# Reading a nanobody interface on a DinB family protein

The surface covered by this nanobody, on a DinB family protein from Chloroflexota, had three main parts: a polar stretch of the N-terminal helix, a loop carrying exposed phenylalanine and proline side chains, and a later helix mixing polar groups with isoleucines.

Target sequence: MNSIVQQQFGVLKQTMVLRDQLMDVLTAQDLAYKLPGNMTLGELCREMGEVEQSYIDSFKTFRQDWSYRYPEPGIASDLGKLKVWFQSLDAALLNVLEALSEDDIQHKTIDRGFQPSLTTQLHIYREGLLIFYGKASIYIKALEKPLPGDWPNWIA

Starting nanobody: QVQLVESGGGLAKPGGSLRLSCVATGTSLGLKVAGWYRQAPGKDRELVAEIYRLDTTYYADSVKGRFTISRDDAKNAVYLQMSDLKSEDTAVYYCNIYIYNLDKPFGDYDEYWGQGTRVTVSS

Predicted structure:
Amino acid sequence: MNSIVQQQFGVLKQTMVLRDQLMDVLTAQDLAYKLPGNMTLGELCREMGEVEQSYIDSFKTFRQDWSYRYPEPGIASDLGKLKVWFQSLDAALLNVLEALSEDDIQHKTIDRGFQPSLTTQLHIYREGLLIFYGKASIYIKALEKPLPGDWPNWIA
Amino acid sequence: QVQLVESGGGLAKPGGSLRLSCVATGTSLGLKVAGWYRQAPGKDRELVAEIYRLDTTYYADSVKGRFTISRDDAKNAVYLQMSDLKSEDTAVYYCNIYIYNLDKPFGDYDEYWGQGTRVTVSS
Repeated sequence: MNSIVQQQFGVLKQTMVLRDQLMDVLTAQDLAYKLPGNMTLGELCREMGEVEQSYIDSFKTFRQDWSYRYPEPGIASDLGKLKVWFQSLDAALLNVLEALSEDDIQHKTIDRGFQPSLTTQLHIYREGLLIFYGKASIYIKALEKPLPGDWPNWIA
Repeated sequence: QVQLVESGGGLAKPGGSLRLSCVATGTSLGLKVAGWYRQAPGKDRELVAEIYRLDTTYYADSVKGRFTISRDDAKNAVYLQMSDLKSEDTAVYYCNIYIYNLDKPFGDYDEYWGQGTRVTVSS
């Protein structure tokens, strides 16, 4: 177990659990819900998965590439596919983090407009997750649903 | 005109202690991430420690349990308390910080480096 997984994955996993809780309370109909001037909740979820893939790739290539898009239509309206995809992404993220050498962790940076360390790159991904939850909470409140599980401890 | 001022380096004996300080001036924005790197003669610069918001930290294996990073957001300062110093800790230590830039897209920070402060541990 390398230093980034040993020291950083526990906090990241706590943050990732909030997405599992979201998936457990959504219905397929909820995914179609659209706030005026915004994407559907399902499209927001797809965007978050595409962001995660971009970060996964950055730990392999050491550059951030925002061009990845989920290749098949319909995932933004398919709760089952979203759940399976997120589980696959989370496993892939752990796998690429576990594959990092201590030398890479100590010396490499990600090329993304500035040069964050690998540990800072992971922290920035976690910030993106928290912002996604902030956005999703507005949809959930507009749907008049209670916030999922542990969300009130993190998001008002 | 953000500037980082490092201090606290110097000579120590093995088993001794030093406290490095890094103060950011020229910004009213808070520090996002702060850290310390070091570069020993003939080696590449390496990550030593980082501190994030909410006091989450990272330490290189070579220093974990001996060094402690901390921050004082009121002063825009970051510190590295170095204890149980070893000869292999001899290096120039560089402060590294990331600051929000409101003119950049989300997730893109400004990155700044100090000029370095020398730590020498000799038996």

All structures and outcomes here were computed, and none was confirmed experimentally. Numbering is sequential along each chain and follows no antibody scheme. Substitutions always refer to the nanobody, and each candidate was built from and compared with the best design so far.

## Tyr58Ser + Tyr109Arg

In CDR2, Tyr58 hydrogen-bonded to target Ser3 and Gln106 and packed against Ser3, Gln7, Ile105 and Thr119. In CDR3, Tyr109 lay against target Phe114 and Ile124 and hydrogen-bonded to Glu127. Under these substitutions, predicted binding was far worse. No reliable pose emerged, perhaps because two separate patches lost their aromatic rings at once.

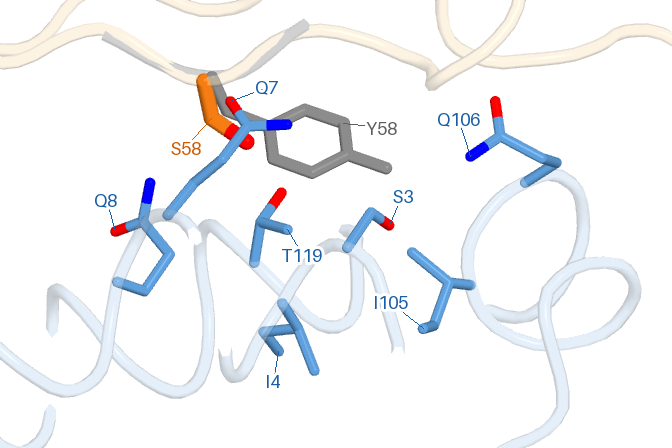
Tyr58Ser overlaid on the earlier pose near target Ser3, Gln7 and Thr119, with the old side chain gray, the new one orange and target residues blue. In every panel, a dashed line is a polar contact in that particular model; the text follows the consensus of the predictions, so the two can differ.

## Tyr58Met + Tyr98His

This candidate changed Tyr58 along with CDR3's Tyr98, which rested on target Phe114, Pro116 and Thr120. When the pair was introduced, the modelled complex was much weaker. Met58 still packed against the N-terminal helix but lacked tyrosine's hydrogen bonds, and His98 reached only Phe114. Nanobody Glu50 and Tyr52 also lost their bonds to target Thr119, suggesting that the disturbance spread.

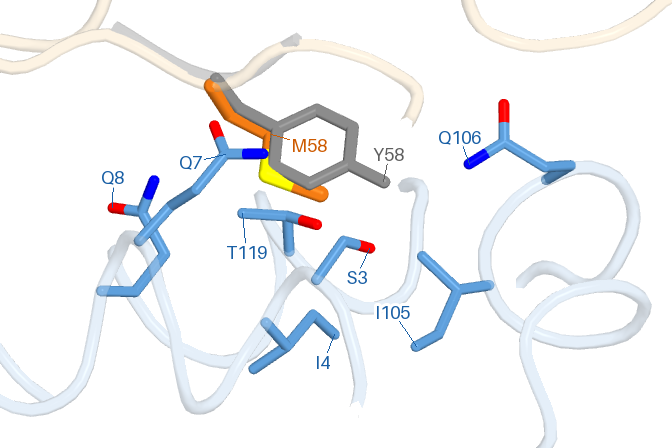
Tyr58Met beside target Ser3, Gln7, Gln8 and Thr119.

## Tyr58His + Phe106Thr

Here Tyr58 was replaced together with Phe106, a CDR3 residue lying across target Glu127, Gly128 and Ile131. The change hurt predicted binding badly. His58 hydrogen-bonded to target Ser3 and Gln8 but lost Gln7, Ile105 and Gln106, while Thr106 made no lasting contact. Both smaller side chains probably left useful surface uncovered.

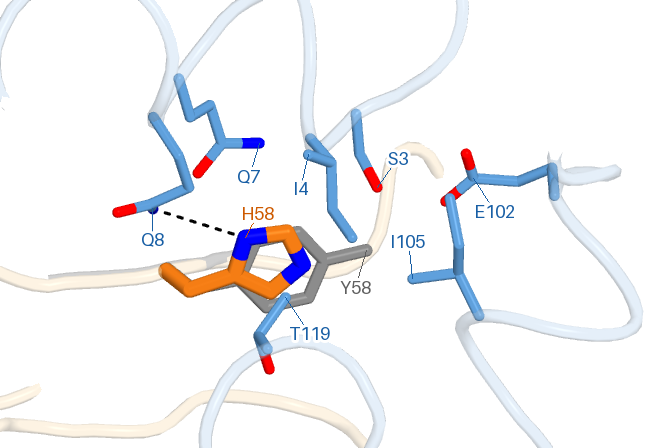
Tyr58His among target Ser3, Ile4, Gln8 and Thr119.

## Phe106Arg + Gly107Leu

Phe106 covered the helix around target Ile131, while neighboring Gly107 only grazed target Arg112, Phe114 and Ile124. Under these substitutions, predicted binding was better, and both were carried forward.

Leu107 took over the helix, packing against Ile124, Glu127 and Ile131. Arg106 reached target Trp66 and made a backbone hydrogen bond with Arg112. Leucine suits a patch of isoleucines, and arginine's long chain can lie against tryptophan, so the gain plausibly came from covering both sites.

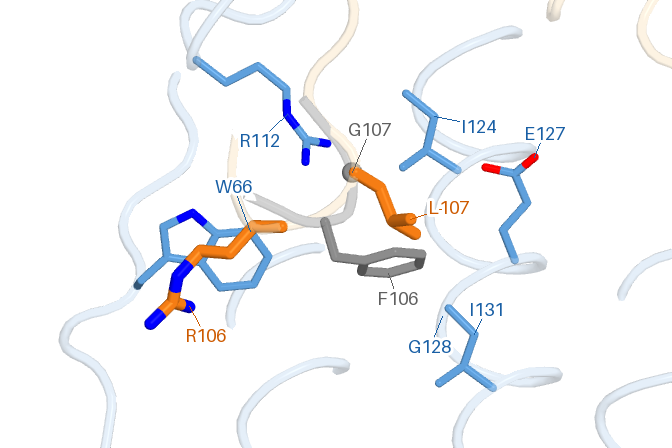
Phe106Arg + Gly107Leu with target Trp66, Arg112, Ile124, Glu127 and Ile131.

## Tyr58Thr + Tyr59Glu

Tyr58 sat against the target's N-terminal helix, and adjacent Tyr59 made a backbone hydrogen bond with target Gln7. With both replaced, the computed complex was far weaker and had no dependable pose. Threonine keeps a hydroxyl but probably lacked the reach of tyrosine, and the added charge may also have mattered.

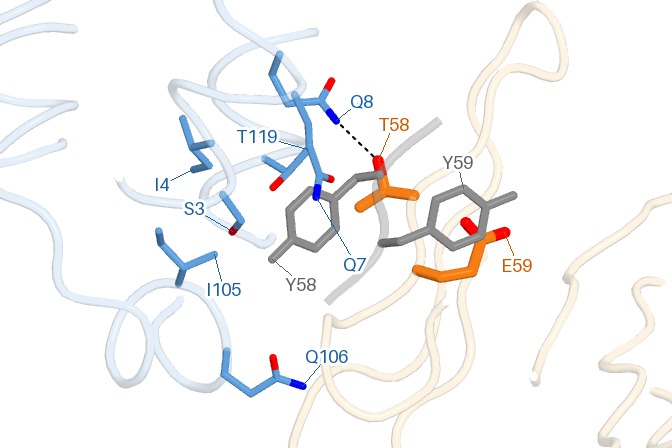
Tyr58Thr + Tyr59Glu near target Ser3, Gln7 and Gln8.

## Tyr58Arg + Leu107Asn

This pair altered Tyr58, which spanned target Gln7 and Thr119, and Leu107, which covered target Ile124 and Ile131. The change sharply hurt predicted binding, leaving no trustworthy pose. Flexible, charged arginine may have been a poor stand-in for the ring, and polar asparagine an unsuitable partner for isoleucines.

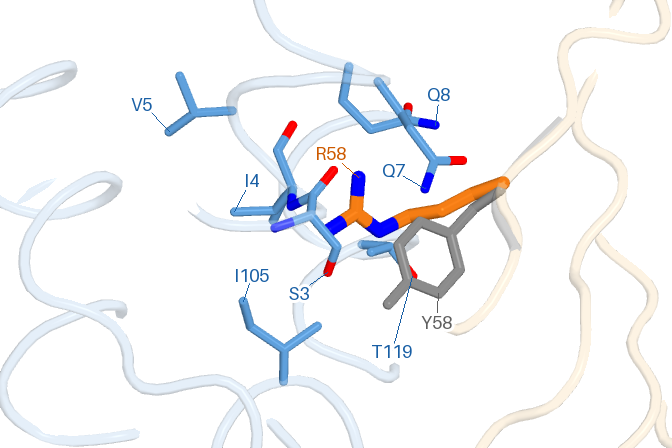
Tyr58Arg overlaid on the earlier pose near target Ser3, Gln7 and Thr119.

## Tyr58Ala + Tyr109Phe

Both tyrosines combined packing with hydrogen bonding, Tyr58 around target Ser3 and Tyr109 around target Phe114 and Glu127. Under these substitutions, expected binding was much worse, with no convincing placement of the nanobody. Phenylalanine gives up only a hydroxyl, making alanine the likelier cause, though the two were not separated.

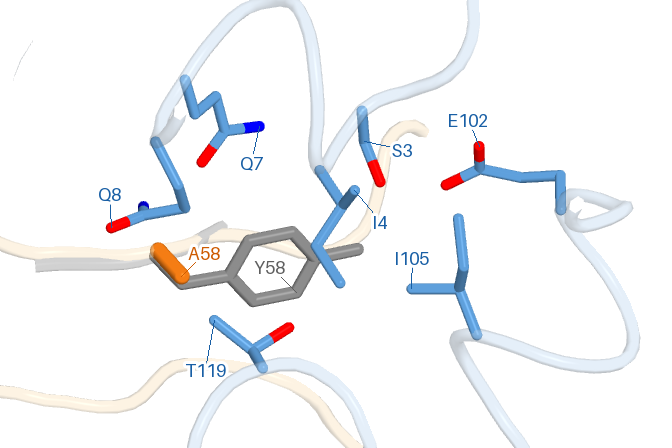
Tyr58Ala near target Ser3, Gln7, Ile105 and Thr119.

## Val33Ile + Asp108Ser

Val33 in CDR1 touched target Thr120. Asp108 in CDR3 formed a salt bridge with target Arg112, hydrogen-bonded to the Gly113 backbone and packed against Gly113 and Phe114. When the substitutions were introduced, the modelled complex was tighter, and this became the best design so far.

Ile33 extended to target His123 while keeping Thr120. Ser108 merely brushed Phe114, but the Leu107 backbone gained a hydrogen bond with Arg112. Better packing and a resettled loop apparently outweighed losing both the Asp108 salt bridge and the one between nanobody Lys32 and target Glu127.

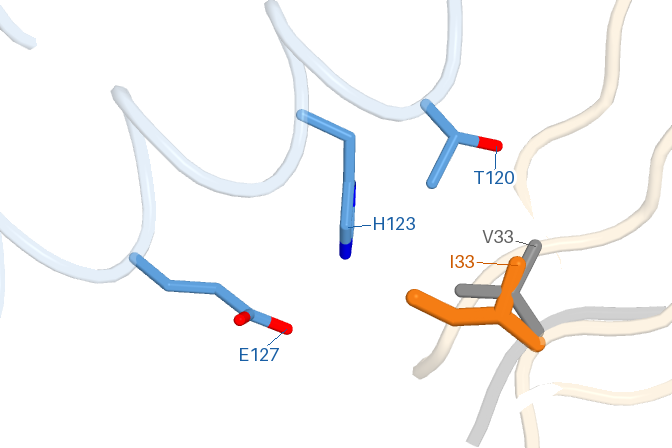
Val33Ile beside target Thr120, His123 and Glu127.

## Tyr58Ile + Tyr98Arg

Tyr58 now hydrogen-bonded to target Ser3 and packed against Ser3, Gln7 and Thr119, while Tyr98 still covered target Phe114, Pro116 and Thr120. The change greatly hurt predicted binding, and no reliable pose was found. Isoleucine offers neither a flat ring nor a hydroxyl, and arginine probably put charge against a largely nonpolar patch.

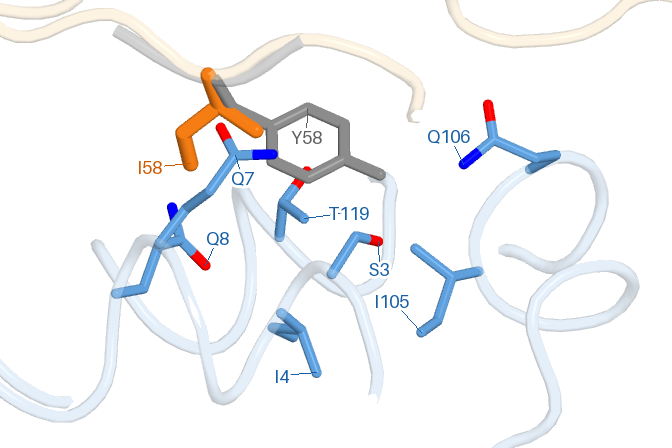
Tyr58Ile overlaid on the earlier pose near target Ser3, Gln7 and Thr119.

## Tyr52Val + Arg106Lys

Tyr52 in CDR2 hydrogen-bonded to target Gln8 and Thr119 and leaned on His123. Arg106 lay against target Trp66, near the like-charged Arg69, with its backbone bonded to Arg112. Under these substitutions, predicted binding was worse. Lys106 preserved the Trp66 and Arg112 contacts, whereas Val52 kept only His123, so the missing tyrosine hydrogen bonds seemed the likelier explanation.

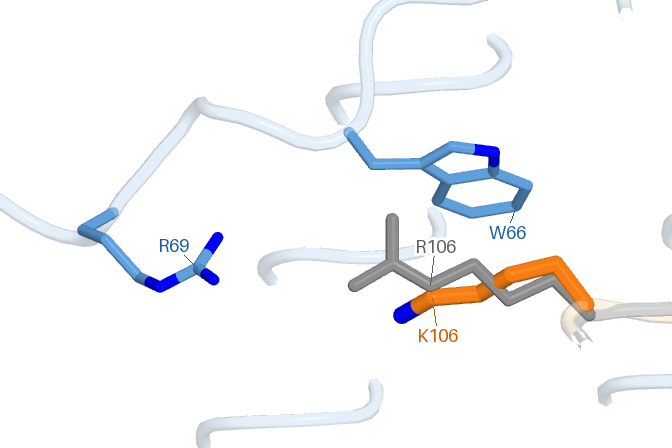
Arg106Lys beside target Trp66 and Arg69.

## Tyr58Asp + Tyr109Arg

Tyr58 lay between target Ser3 and Thr119, and Tyr109 connected target Phe114, Ile124 and Glu127. With these substitutions, the computed complex was far weaker and its pose uncertain. Arginine could in principle pair with Glu127, but exchanging both rings for charges probably sacrificed too much packing.

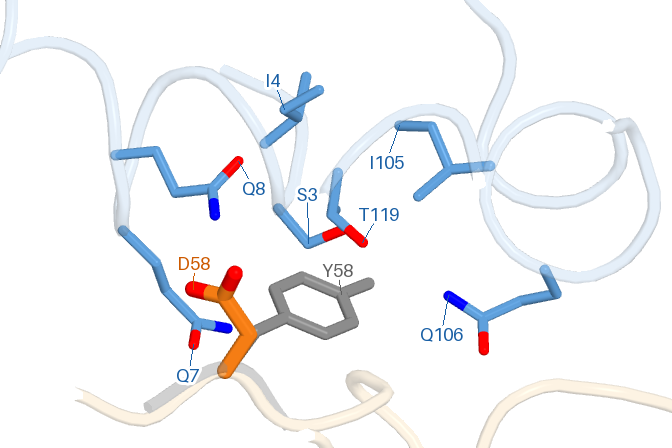
Tyr58Asp overlaid on the earlier pose near target Ser3, Gln7 and Thr119.

## Thr57Pro + Tyr98Val

Thr57 in CDR2 scarcely reached target Gln7, while Tyr98 sat on target Phe114, Pro116 and Thr120. The change hurt predicted binding severely. Pro57 made a backbone hydrogen bond with target Gln8, but Val98 only skimmed Phe114. Nanobody Tyr52 traded its bonds to Gln8 and Thr119 for Glu127, and Ile33 lost His123. The missing ring, the proline or both may have shifted the interface.

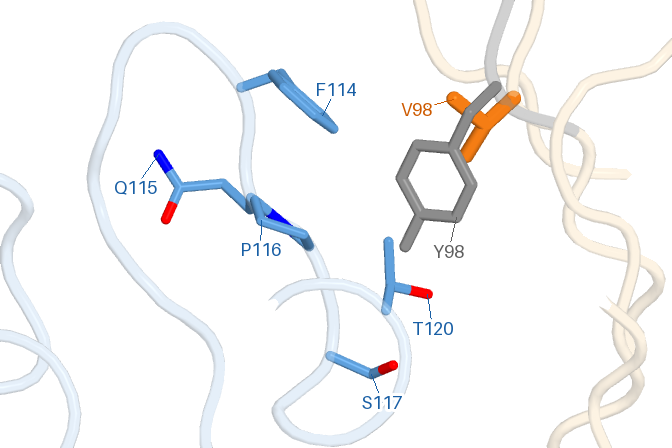
Tyr98Val facing target Phe114, Pro116 and Thr120.

## Ile33Val + Tyr98Phe

Ile33 touched target Thr120 and His123, and Tyr98 linked Thr120 with the Phe114 loop. Under these substitutions, modelled binding was worse. Val33 lost His123, while Phe98 covered Phe114, Gln115 and Pro116 but left Thr120. Reduced contact with the helix was a plausible cause, and the returning salt bridge between nanobody Lys32 and target Glu127 did not make up the difference.

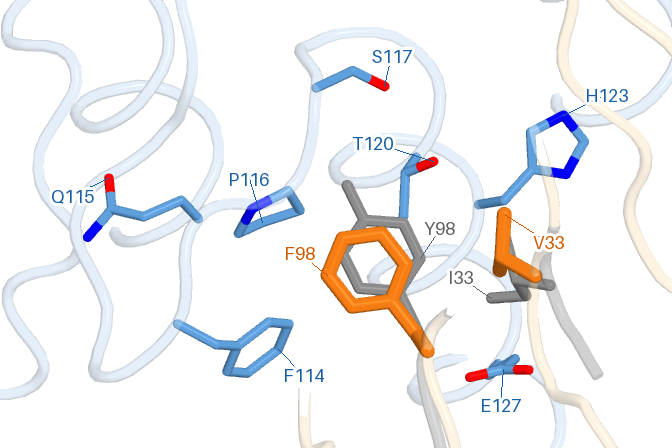
Ile33Val + Tyr98Phe with target Phe114, Pro116, Thr120 and His123.

## Tyr59Leu + Glu111Gln

Tyr59 met target Gln7 through a backbone hydrogen bond. Glu111 in CDR3 packed against target Gln115 and hydrogen-bonded to its backbone. When the pair was introduced, the predicted complex was essentially no different, and neither substitution was kept. Leu59 retained the backbone bond, and Gln111 retained Gln115 while adding Phe114. Preserving the existing contacts probably explained the tolerance.

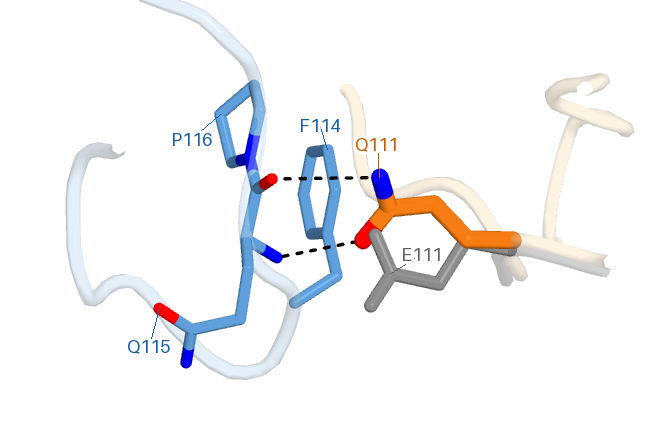
Glu111Gln against target Phe114, Gln115 and Pro116.

## Arg53Pro + Glu111Gln

Arg53 in CDR2 formed a salt bridge with target Glu127, and Glu111 again started against target Gln115. The change helped predicted binding, and both substitutions were kept.

Pro53 gave up the salt bridge and only grazed target His123. As in the previous candidate, Gln111 added Phe114, and nanobody Tyr98 gained a hydrogen bond to the target's Ser117 backbone. Those shared contacts therefore did not explain the different outcome. Proline may have steadied CDR2, but it was never tested alone.

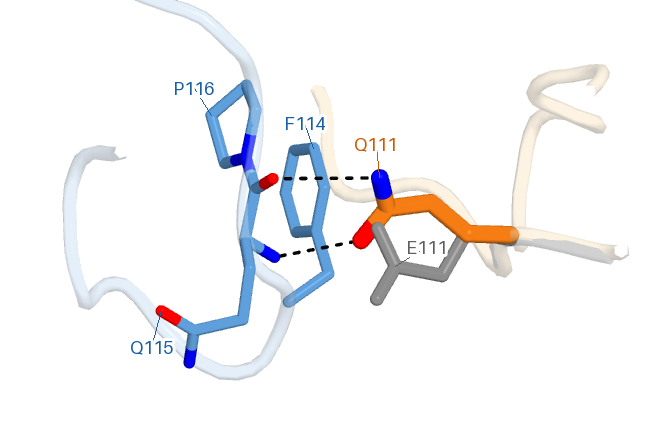
Glu111Gln alongside target Phe114, Gln115 and Pro116.

## The resulting design and what the target wants

The best design overall carried Val33Ile + Arg53Pro + Phe106Arg + Gly107Leu + Asp108Ser + Glu111Gln. It had a confidently modelled interface and far better predicted binding than the start.

Final nanobody: QVQLVESGGGLAKPGGSLRLSCVATGTSLGLKIAGWYRQAPGKDRELVAEIYPLDTTYYADSVKGRFTISRDDAKNAVYLQMSDLKSEDTAVYYCNIYIYNLDKPRLSYDQYWGQGTRVTVSS

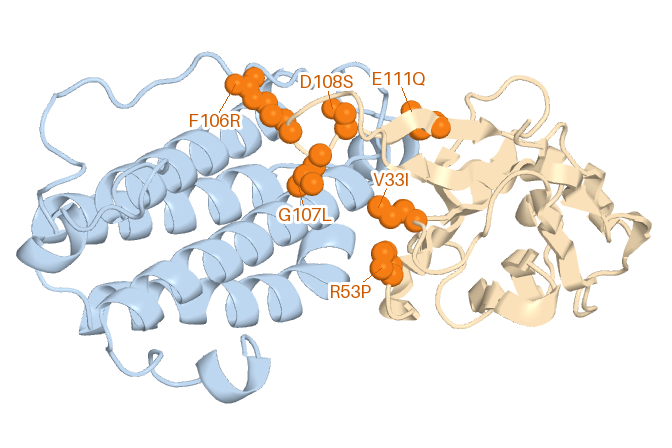
The final complex, with the target pale blue, the nanobody pale orange and side chains differing from the start as orange spheres.

The predictions favored tyrosine at nanobody position 58, supplying a ring and hydroxyl against target Ser3, Gln7 and Thr119. Every candidate replacing it fared far worse, although each carried a second substitution. With the same caveat, they favored tyrosines at 98 and 109 around target Phe114, and at 52 beside Thr119 and His123. Nanobody Glu50, bonded to target Ser117, Thr119 and Thr120, and the Leu47 contact with target Gln106 persisted in the final design but were never varied.

Along the later helix, the predictions favored branched nonpolar side chains: Ile33 against target Thr120 and His123, and Leu107 against Ile124 and Ile131. A long side chain at 106 reached target Trp66, while positions 59 and 111 tolerated substitutions that preserved their hydrogen bonds. Salt bridges to target Arg112 and Glu127 appeared expendable. The main thing to avoid, by these predictions, was trading a well-packed tyrosine for a small or charged side chain.